The binder covers a mixed surface on a cyanobacterial 8-oxo-dGTP diphosphatase: a face of strands bearing greasy and aromatic side chains, a leucine-rich loop, and a cluster of charged residues between them.

Target sequence: MLQISSPLAHKIIGVGVIWNHQKQILIDKRPAKDLLGGLWEFPGGKLEAGETLEDCIKREIQEELAIEIEVEDHLITIEHTYTDFKVTLNVYHCRYLGGEPQPLECDEIRWVTLDEINQFPFPKANEKIIAALRNNP

The starting design is an 86-residue minibinder built around four helices.

Starting sequence: MSERERRRRELEEKFREEIVRWLDENPGVGISEEELRELLERFAERNGISVSEEELDDLVFFAGFRLPDDAKEFAELFEAIAAAAQ

The two are predicted to dock like this:
Amino acid sequence: MLQISSPLAHKIIGVGVIWNHQKQILIDKRPAKDLLGGLWEFPGGKLEAGETLEDCIKREIQEELAIEIEVEDHLITIEHTYTDFKVTLNVYHCRYLGGEPQPLECDEIRWVTLDEINQFPFPKANEKIIAALRNNP
Amino acid sequence: MSERERRRRELEEKFREEIVRWLDENPGVGISEEELRELLERFAERNGISVSEEELDDLVFFAGFRLPDDAKEFAELFEAIAAAAQ
Repeated sequence: MLQISSPLAHKIIGVGVIWNHQKQILIDKRPAKDLLGGLWEFPGGKLEAGETLEDCIKREIQEELAIEIEVEDHLITIEHTYTDFKVTLNVYHCRYLGGEPQPLECDEIRWVTLDEINQFPFPKANEKIIAALRNNP
Repeated sequence: MSERERRRRELEEKFREEIVRWLDENPGVGISEEELRELLERFAERNGISVSEEELDDLVFFAGFRLPDDAKEFAELFEAIAAAAQ
């Protein structure tokens, strides 16, 4: 059946859990001026037309942090569906390859171990990512 | 420009103003998830949009995905909620 009013929106997001050689994960702090400002998050962004998820994650991380990474295994997919909209978060393990991380679109960045991650406030949406990391690091 | 698009743009402008007002009234303090929930509830009421508790939870959850700073996203969601209530 054709939808008369508007097309369905599907927001597809790529997220990178970036590991270094010291078994630390890169996290960044939302700018104070943004919704949920001051909370921490994993880097990533919205998929653009014509991109793979791998290309999206590499592009967003380069834009946000100025580093090079390798996208590795899938960690978790988180979906949230509302009547006319769907949001899908596709989370991948990534390996840090090089570059000095710069906080280009956030207030702060940190390398933290998985044990330390509980010391940082995250949005509830990200709690599923943290749980998945504990079960499948 | 369609009536739906005009409504979305109006909601988008109003949402941006609400966030700016909140930040001006609370300098140096980010919006918590609980505060965001209250803001979204009040925003819905001011704009004649009925929202359930579950819908408010979904909207707060959506904010956790940090899409580009885009009051447009929330305006689309609120209009969708208003349309579904008919």

Nothing here is measured in a laboratory: the structures are computed, and each effect is judged from the predicted interface. All changes are in the binder, and a name such as R30 belongs to the target unless marked otherwise. Each mutant is built from and compared with the current lead, initially the starting design.

Changing R to L at position 66 and L to P at 67, in the loop after helix 3, is predicted to diminish binding. The arginine's salt bridges to D34 and E41 disappear, proline leaves I13, and the pose shifts. Lost charge pairing and a stiffer loop are both plausible causes.

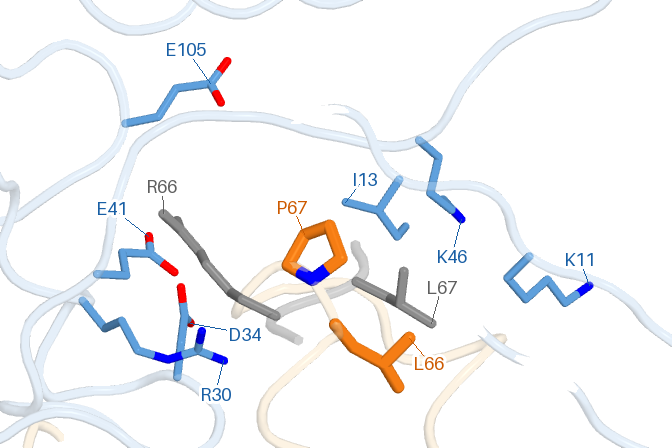
Changes at 66 and 67 near I13, D34 and E41, with old side chains gray, new ones orange and target residues blue. Throughout, dashed lines are the polar contacts of just the one model drawn; the text follows the consensus of the predictions, so the two can differ.

With A to E at position 63 and R to M at 66, the mutant scores far below the lead and has no reliable pose. Methionine cannot replace the salt bridges, and glutamate may crowd the spot where alanine touches L36.

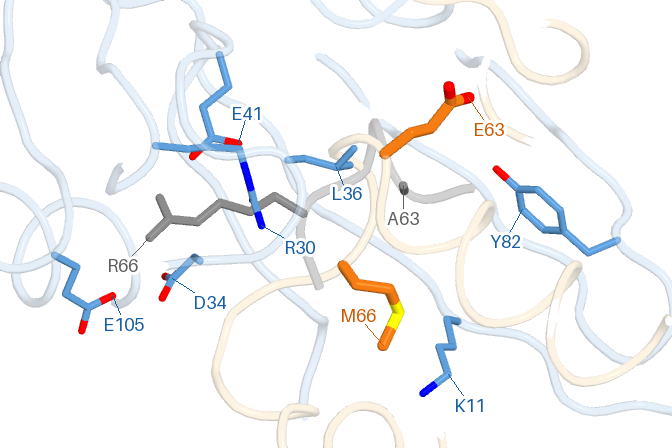
Changes at 63 and 66 near R30, L36 and E41.

The combination of F to E at position 61, P to F at 68 and D to R at 70 is predicted to bind much more weakly, without a settled pose. Only 61 has steady contacts beforehand, so replacing its ring against I78, H80 and A125 with a charge is the likeliest cause.

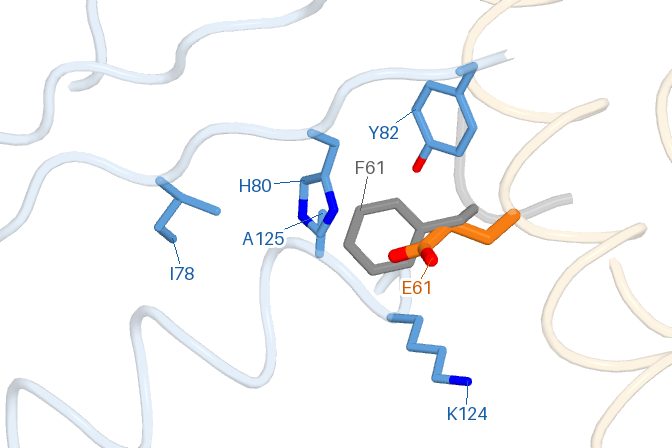
F to E at 61 near I78, H80 and A125.

Helix 4 takes D to R at position 70, E to I at 73 and A to I at 80, and the modelled interaction gets much stronger. The arginine pairs with D34 and touches L35, despite the like charge of R30 nearby. Position 73 trades salt bridges with K11 and K46 for packing on F85, while 80 moves from F85 to Y82 and T83. Greasy cover probably suits this aromatic patch, though no single change can be credited. All three carry forward.

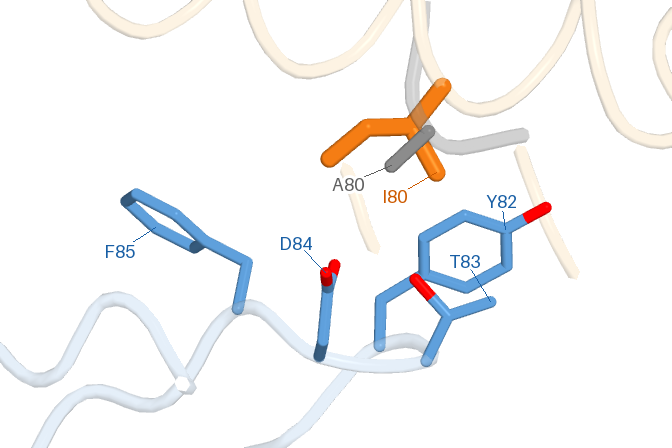
A to I at 80 near Y82, T83 and F85.

Changing F to M at position 65 and F to Y at 74 is predicted to boost binding, and both join the lead. Methionine keeps H80, V87 and L89 but releases A125, and tyrosine rests on L35 as phenylalanine does. A flexible chain may fit the strands better, but the contacts offer no clear explanation.

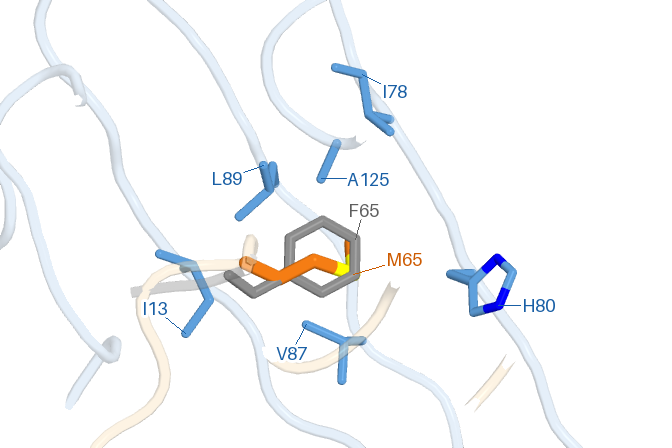
F to M at 65 near H80, V87 and L89.

A mutant with I to V at position 31 and P to F at 68 scores far below the lead. The shorter loop residue loses L35 and a backbone hydrogen bond to L36, while 68 moves from K46 to K11. In the shifted pose, helix 1 also lets go of K33 and L35, suggesting a loosened grip on that loop.

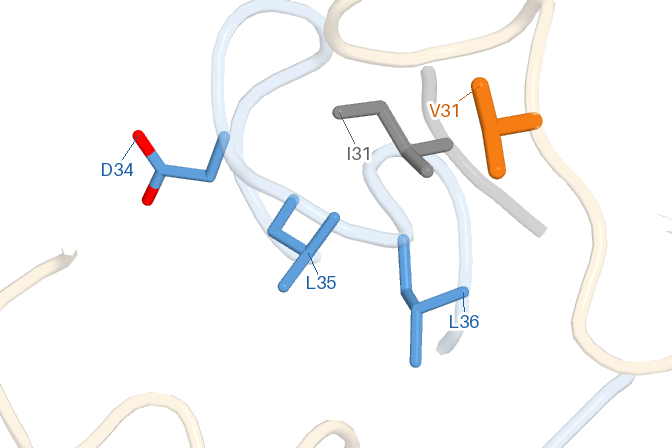
I to V at 31 near L35 and L36.

With D to E at position 24 and L to P at 67, the modelled interaction gets much weaker. Position 24 has no lasting contact either way. Leucine at 67 lies against K11, I13 and V87, whereas proline only grazes the target, making it the likelier cause.

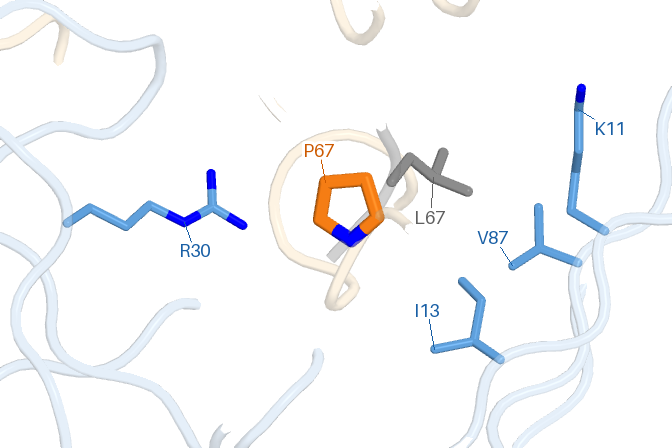
L to P at 67 near K11, I13 and V87.

Pairing V to K at position 29 with F to E at 61 is predicted to diminish binding greatly, leaving no dependable pose. The valine merely brushes A32, so suspicion again falls on losing the ring against H80 and A125.

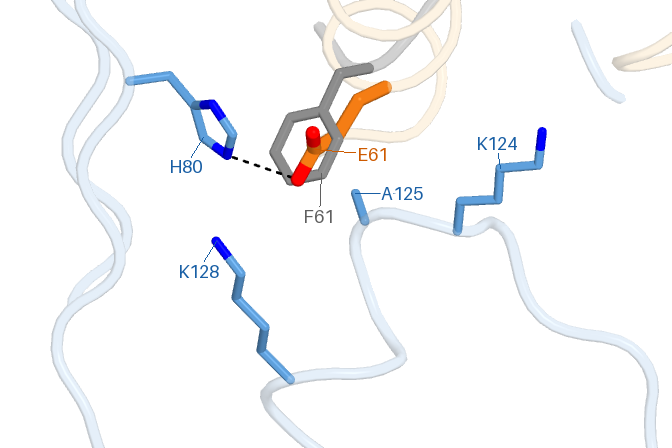
F to E at 61 near H80 and A125.

After E to R at position 33 and A to G at 63, the design scores far lower and finds no convincing pose. The glutamate, in helix 2, touches L36 and P123 and hydrogen bonds to the backbone of K124, a lysine that might repel arginine. Glycine also removes a methyl from L36 and may loosen helix 3.

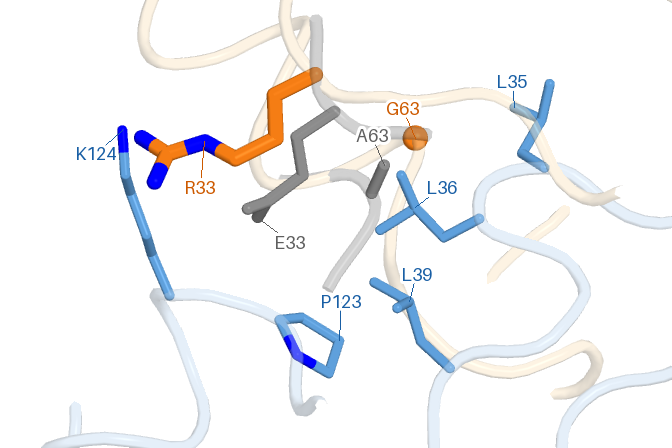
Changes at 33 and 63 near L36, P123 and K124, with the mutant laid onto the lead's pose.

The mutant carrying E to R at position 33 and R to F at 70 is predicted to bind much more weakly, and its placement is uncertain. Phenylalanine cannot pair with D34, but the charge reversal beside K124 is the feature shared with the preceding mutant.

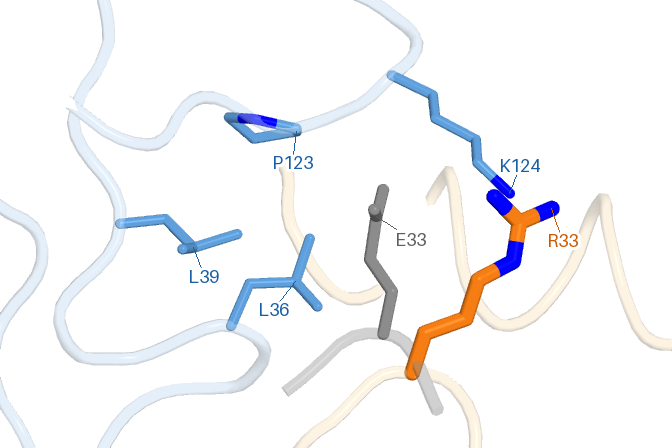
E to R at 33 near P123 and K124, with the mutant laid onto the lead's pose.

With R to L at position 66 and L to V at 77, the design scores far below the lead, with no trustworthy pose. In the lead, binder R66 pairs with D28, E41 and E64 and hydrogen bonds to the backbone of F42 and G44. Leucine can do none of this, and valine may fall short of F85.

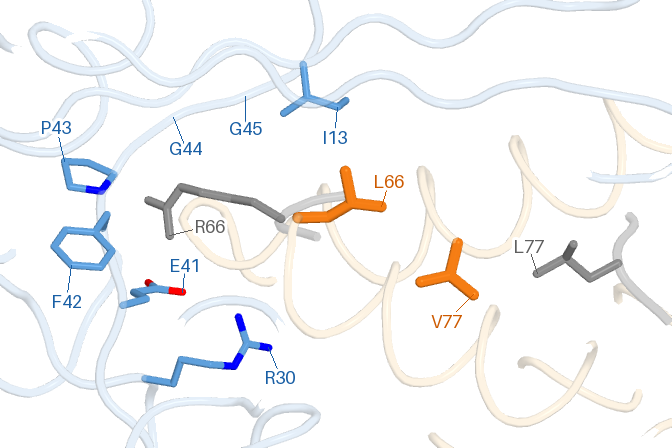
Changes at 66 and 77, shown with E41, F42 and G44.

Changing L to V at position 67 and I to H at 81 makes the modelled interaction much weaker. Valine keeps V87 but loses K11 and I13, and histidine gives up close packing on Y82. Binder I80 also leaves Y82 and T83, so thinner greasy cover may be responsible.

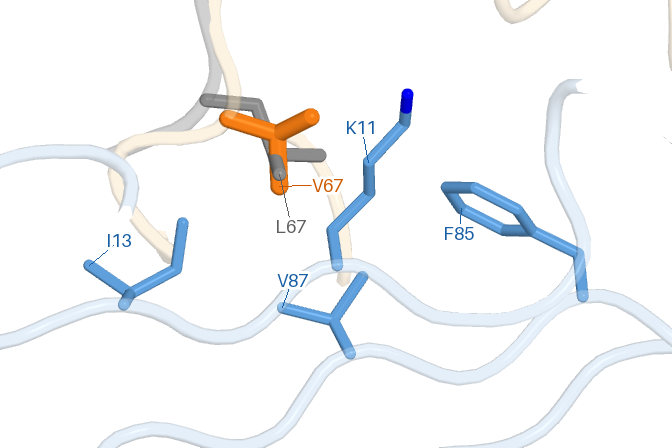
L to V at 67 near K11, I13 and V87.

Together, R to V at position 4, L to F at 36 and G to A at 64 are predicted to diminish binding sharply, and no firm pose emerges. Position 4 makes no regular contact. Binder L36 meets the target's L35 and L36, and the glycine skims R30, P123 and A125, so either larger replacement could cause crowding.

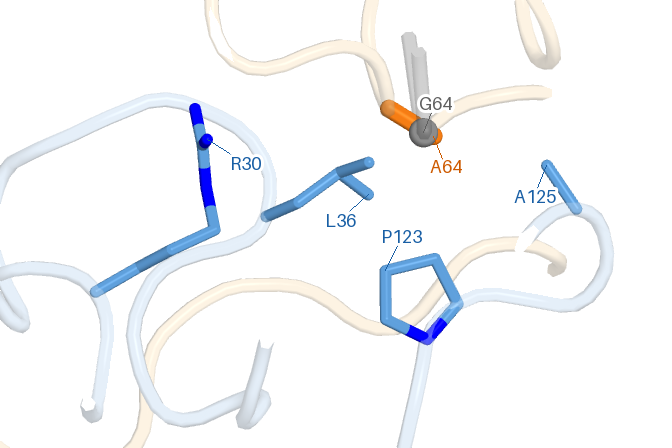
G to A at 64 near R30, P123 and A125.

With F to M at position 61 and R to H at 66, the mutant scores far lower and lacks a credible pose. Methionine removes the ring from H80, and histidine, short and mostly neutral, seems a poor partner for three acids.

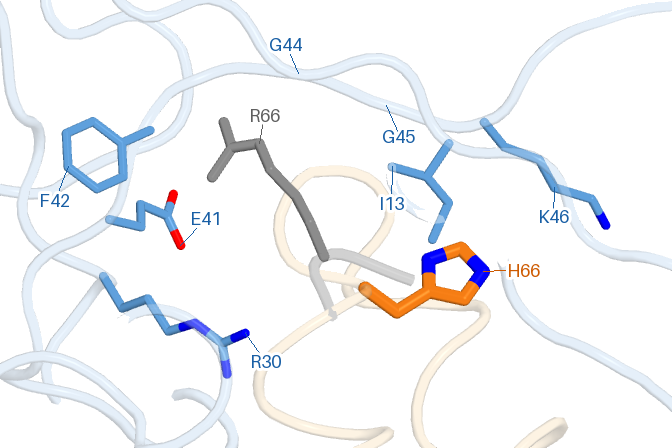
R to H at 66 near E41, F42 and G44.

Combining I to V at position 31 with E to D at 55 is predicted to give much weaker binding. Aspartate, in helix 3, preserves the hydrogen bond and packing with Y82. Valine again loses L35, and its backbone bond moves from L36 to G37, hinting that isoleucine's extra carbon matters.

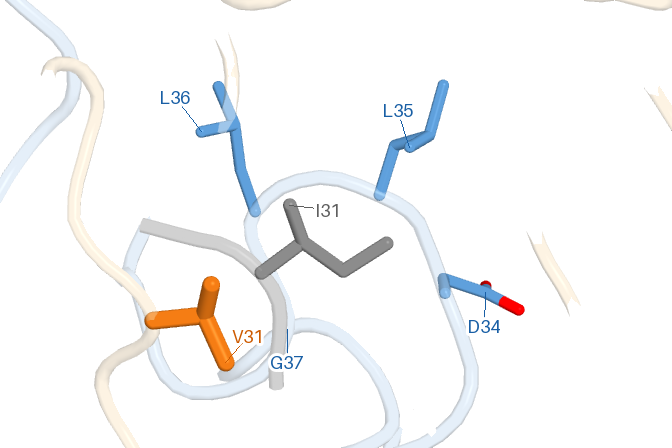
I to V at 31 near L35, L36 and G37.

When the loop takes R to K at position 66, L to F at 67 and P to S at 68, the modelled interaction gets much weaker. Lysine retains E41 and the F42 bond but loses D28, E64 and the G44 bond, so charge alone appears insufficient. Phenylalanine also gives up I13, and serine leaves K46.

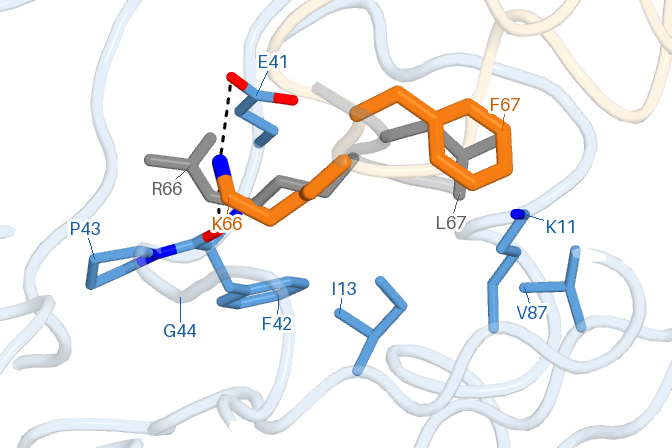
Changes at 66 and 67 near I13, E41 and G44.

With P to F at position 68 and R to F at 70, the mutant is predicted to bind more tightly and becomes the lead. The ring at 68 leaves K46 and only brushes G44, G45 and E64. The ring at 70 keeps L35 and sheds both the D34 salt bridge and a possible repulsion from R30. Binder D58 also gains a backbone hydrogen bond to H80. Both changes occur in earlier, weaker mutants, which suggests that their partners were responsible there, or that these two work as a pair.

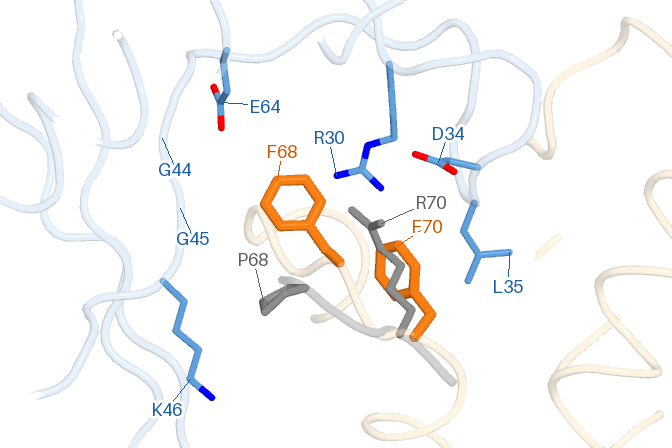
Changes at 68 and 70 near R30, L35 and G44.

Changing G to Q at position 30, D to L at 58 and L to R at 67 scores far below the lead. Glutamine bonds to the A32 backbone and arginine pairs with E105, but 67 abandons V87, 58 loses its hydrogen bonds to H80, and the pose shifts. The new polar contacts apparently fail to compensate.

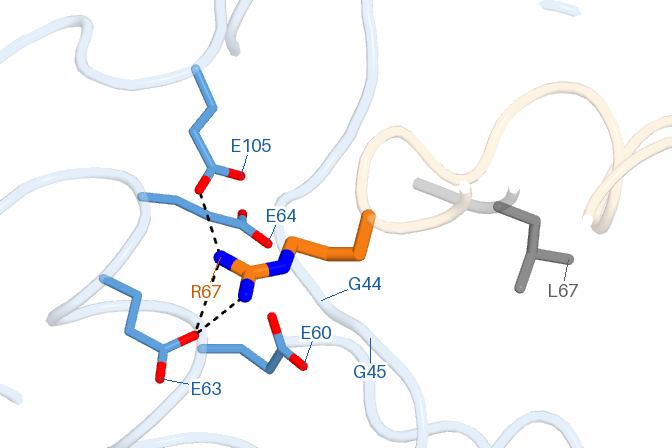
L to R at 67 near E64 and E105, with the old binder laid onto the new pose.

With E to F at position 33 and F to V at 70, predicted binding is much weaker and the pose is unresolved. Phenylalanine has no side-chain group to bond with the K124 backbone, and valine may cover L35 poorly.

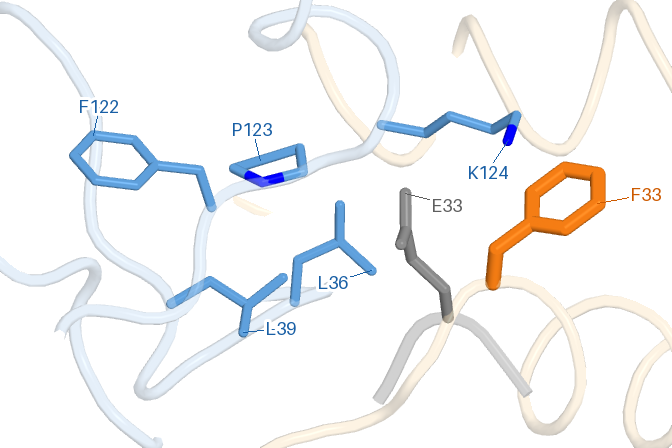
E to F at 33 near P123 and K124, with the mutant laid onto the lead's pose.

The best design overall has M65, F68, F70, I73, Y74 and I80 as its changed binder residues. It scores far above the start, with a confidently predicted interface.

Final sequence: MSERERRRRELEEKFREEIVRWLDENPGVGISEEELRELLERFAERNGISVSEEELDDLVFFAGMRLFDFAKIYAELFEIIAAAAQ

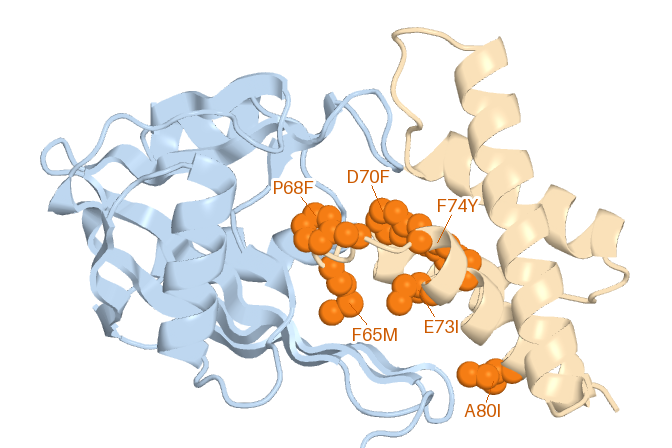
The final complex, target pale blue and binder pale orange, with side chains that differ from the start as orange spheres.

Since changes always come in groups, preferences at single positions are inferences. The predictions favor arginine at binder position 66, reaching D28, E41 and E64, glutamate at 33 for the K124 backbone, and aspartate at 58 beside H80. Around these they favor greasy contact: phenylalanine at 61 and 62, methionine at 65 and leucine at 67 over the strands, with isoleucine at 73, 80 and 81 and leucine at 77 against Y82 and F85. L35 is best served by isoleucine at 31 and aromatic rings at 70 and 74.

They disfavor replacing the arginine at 66, even with lysine, or the glutamate at 33, and putting a charge at 61 or proline at 67. Shortening the side chain at 31 and enlarging those at 63 and 64 also look best avoided.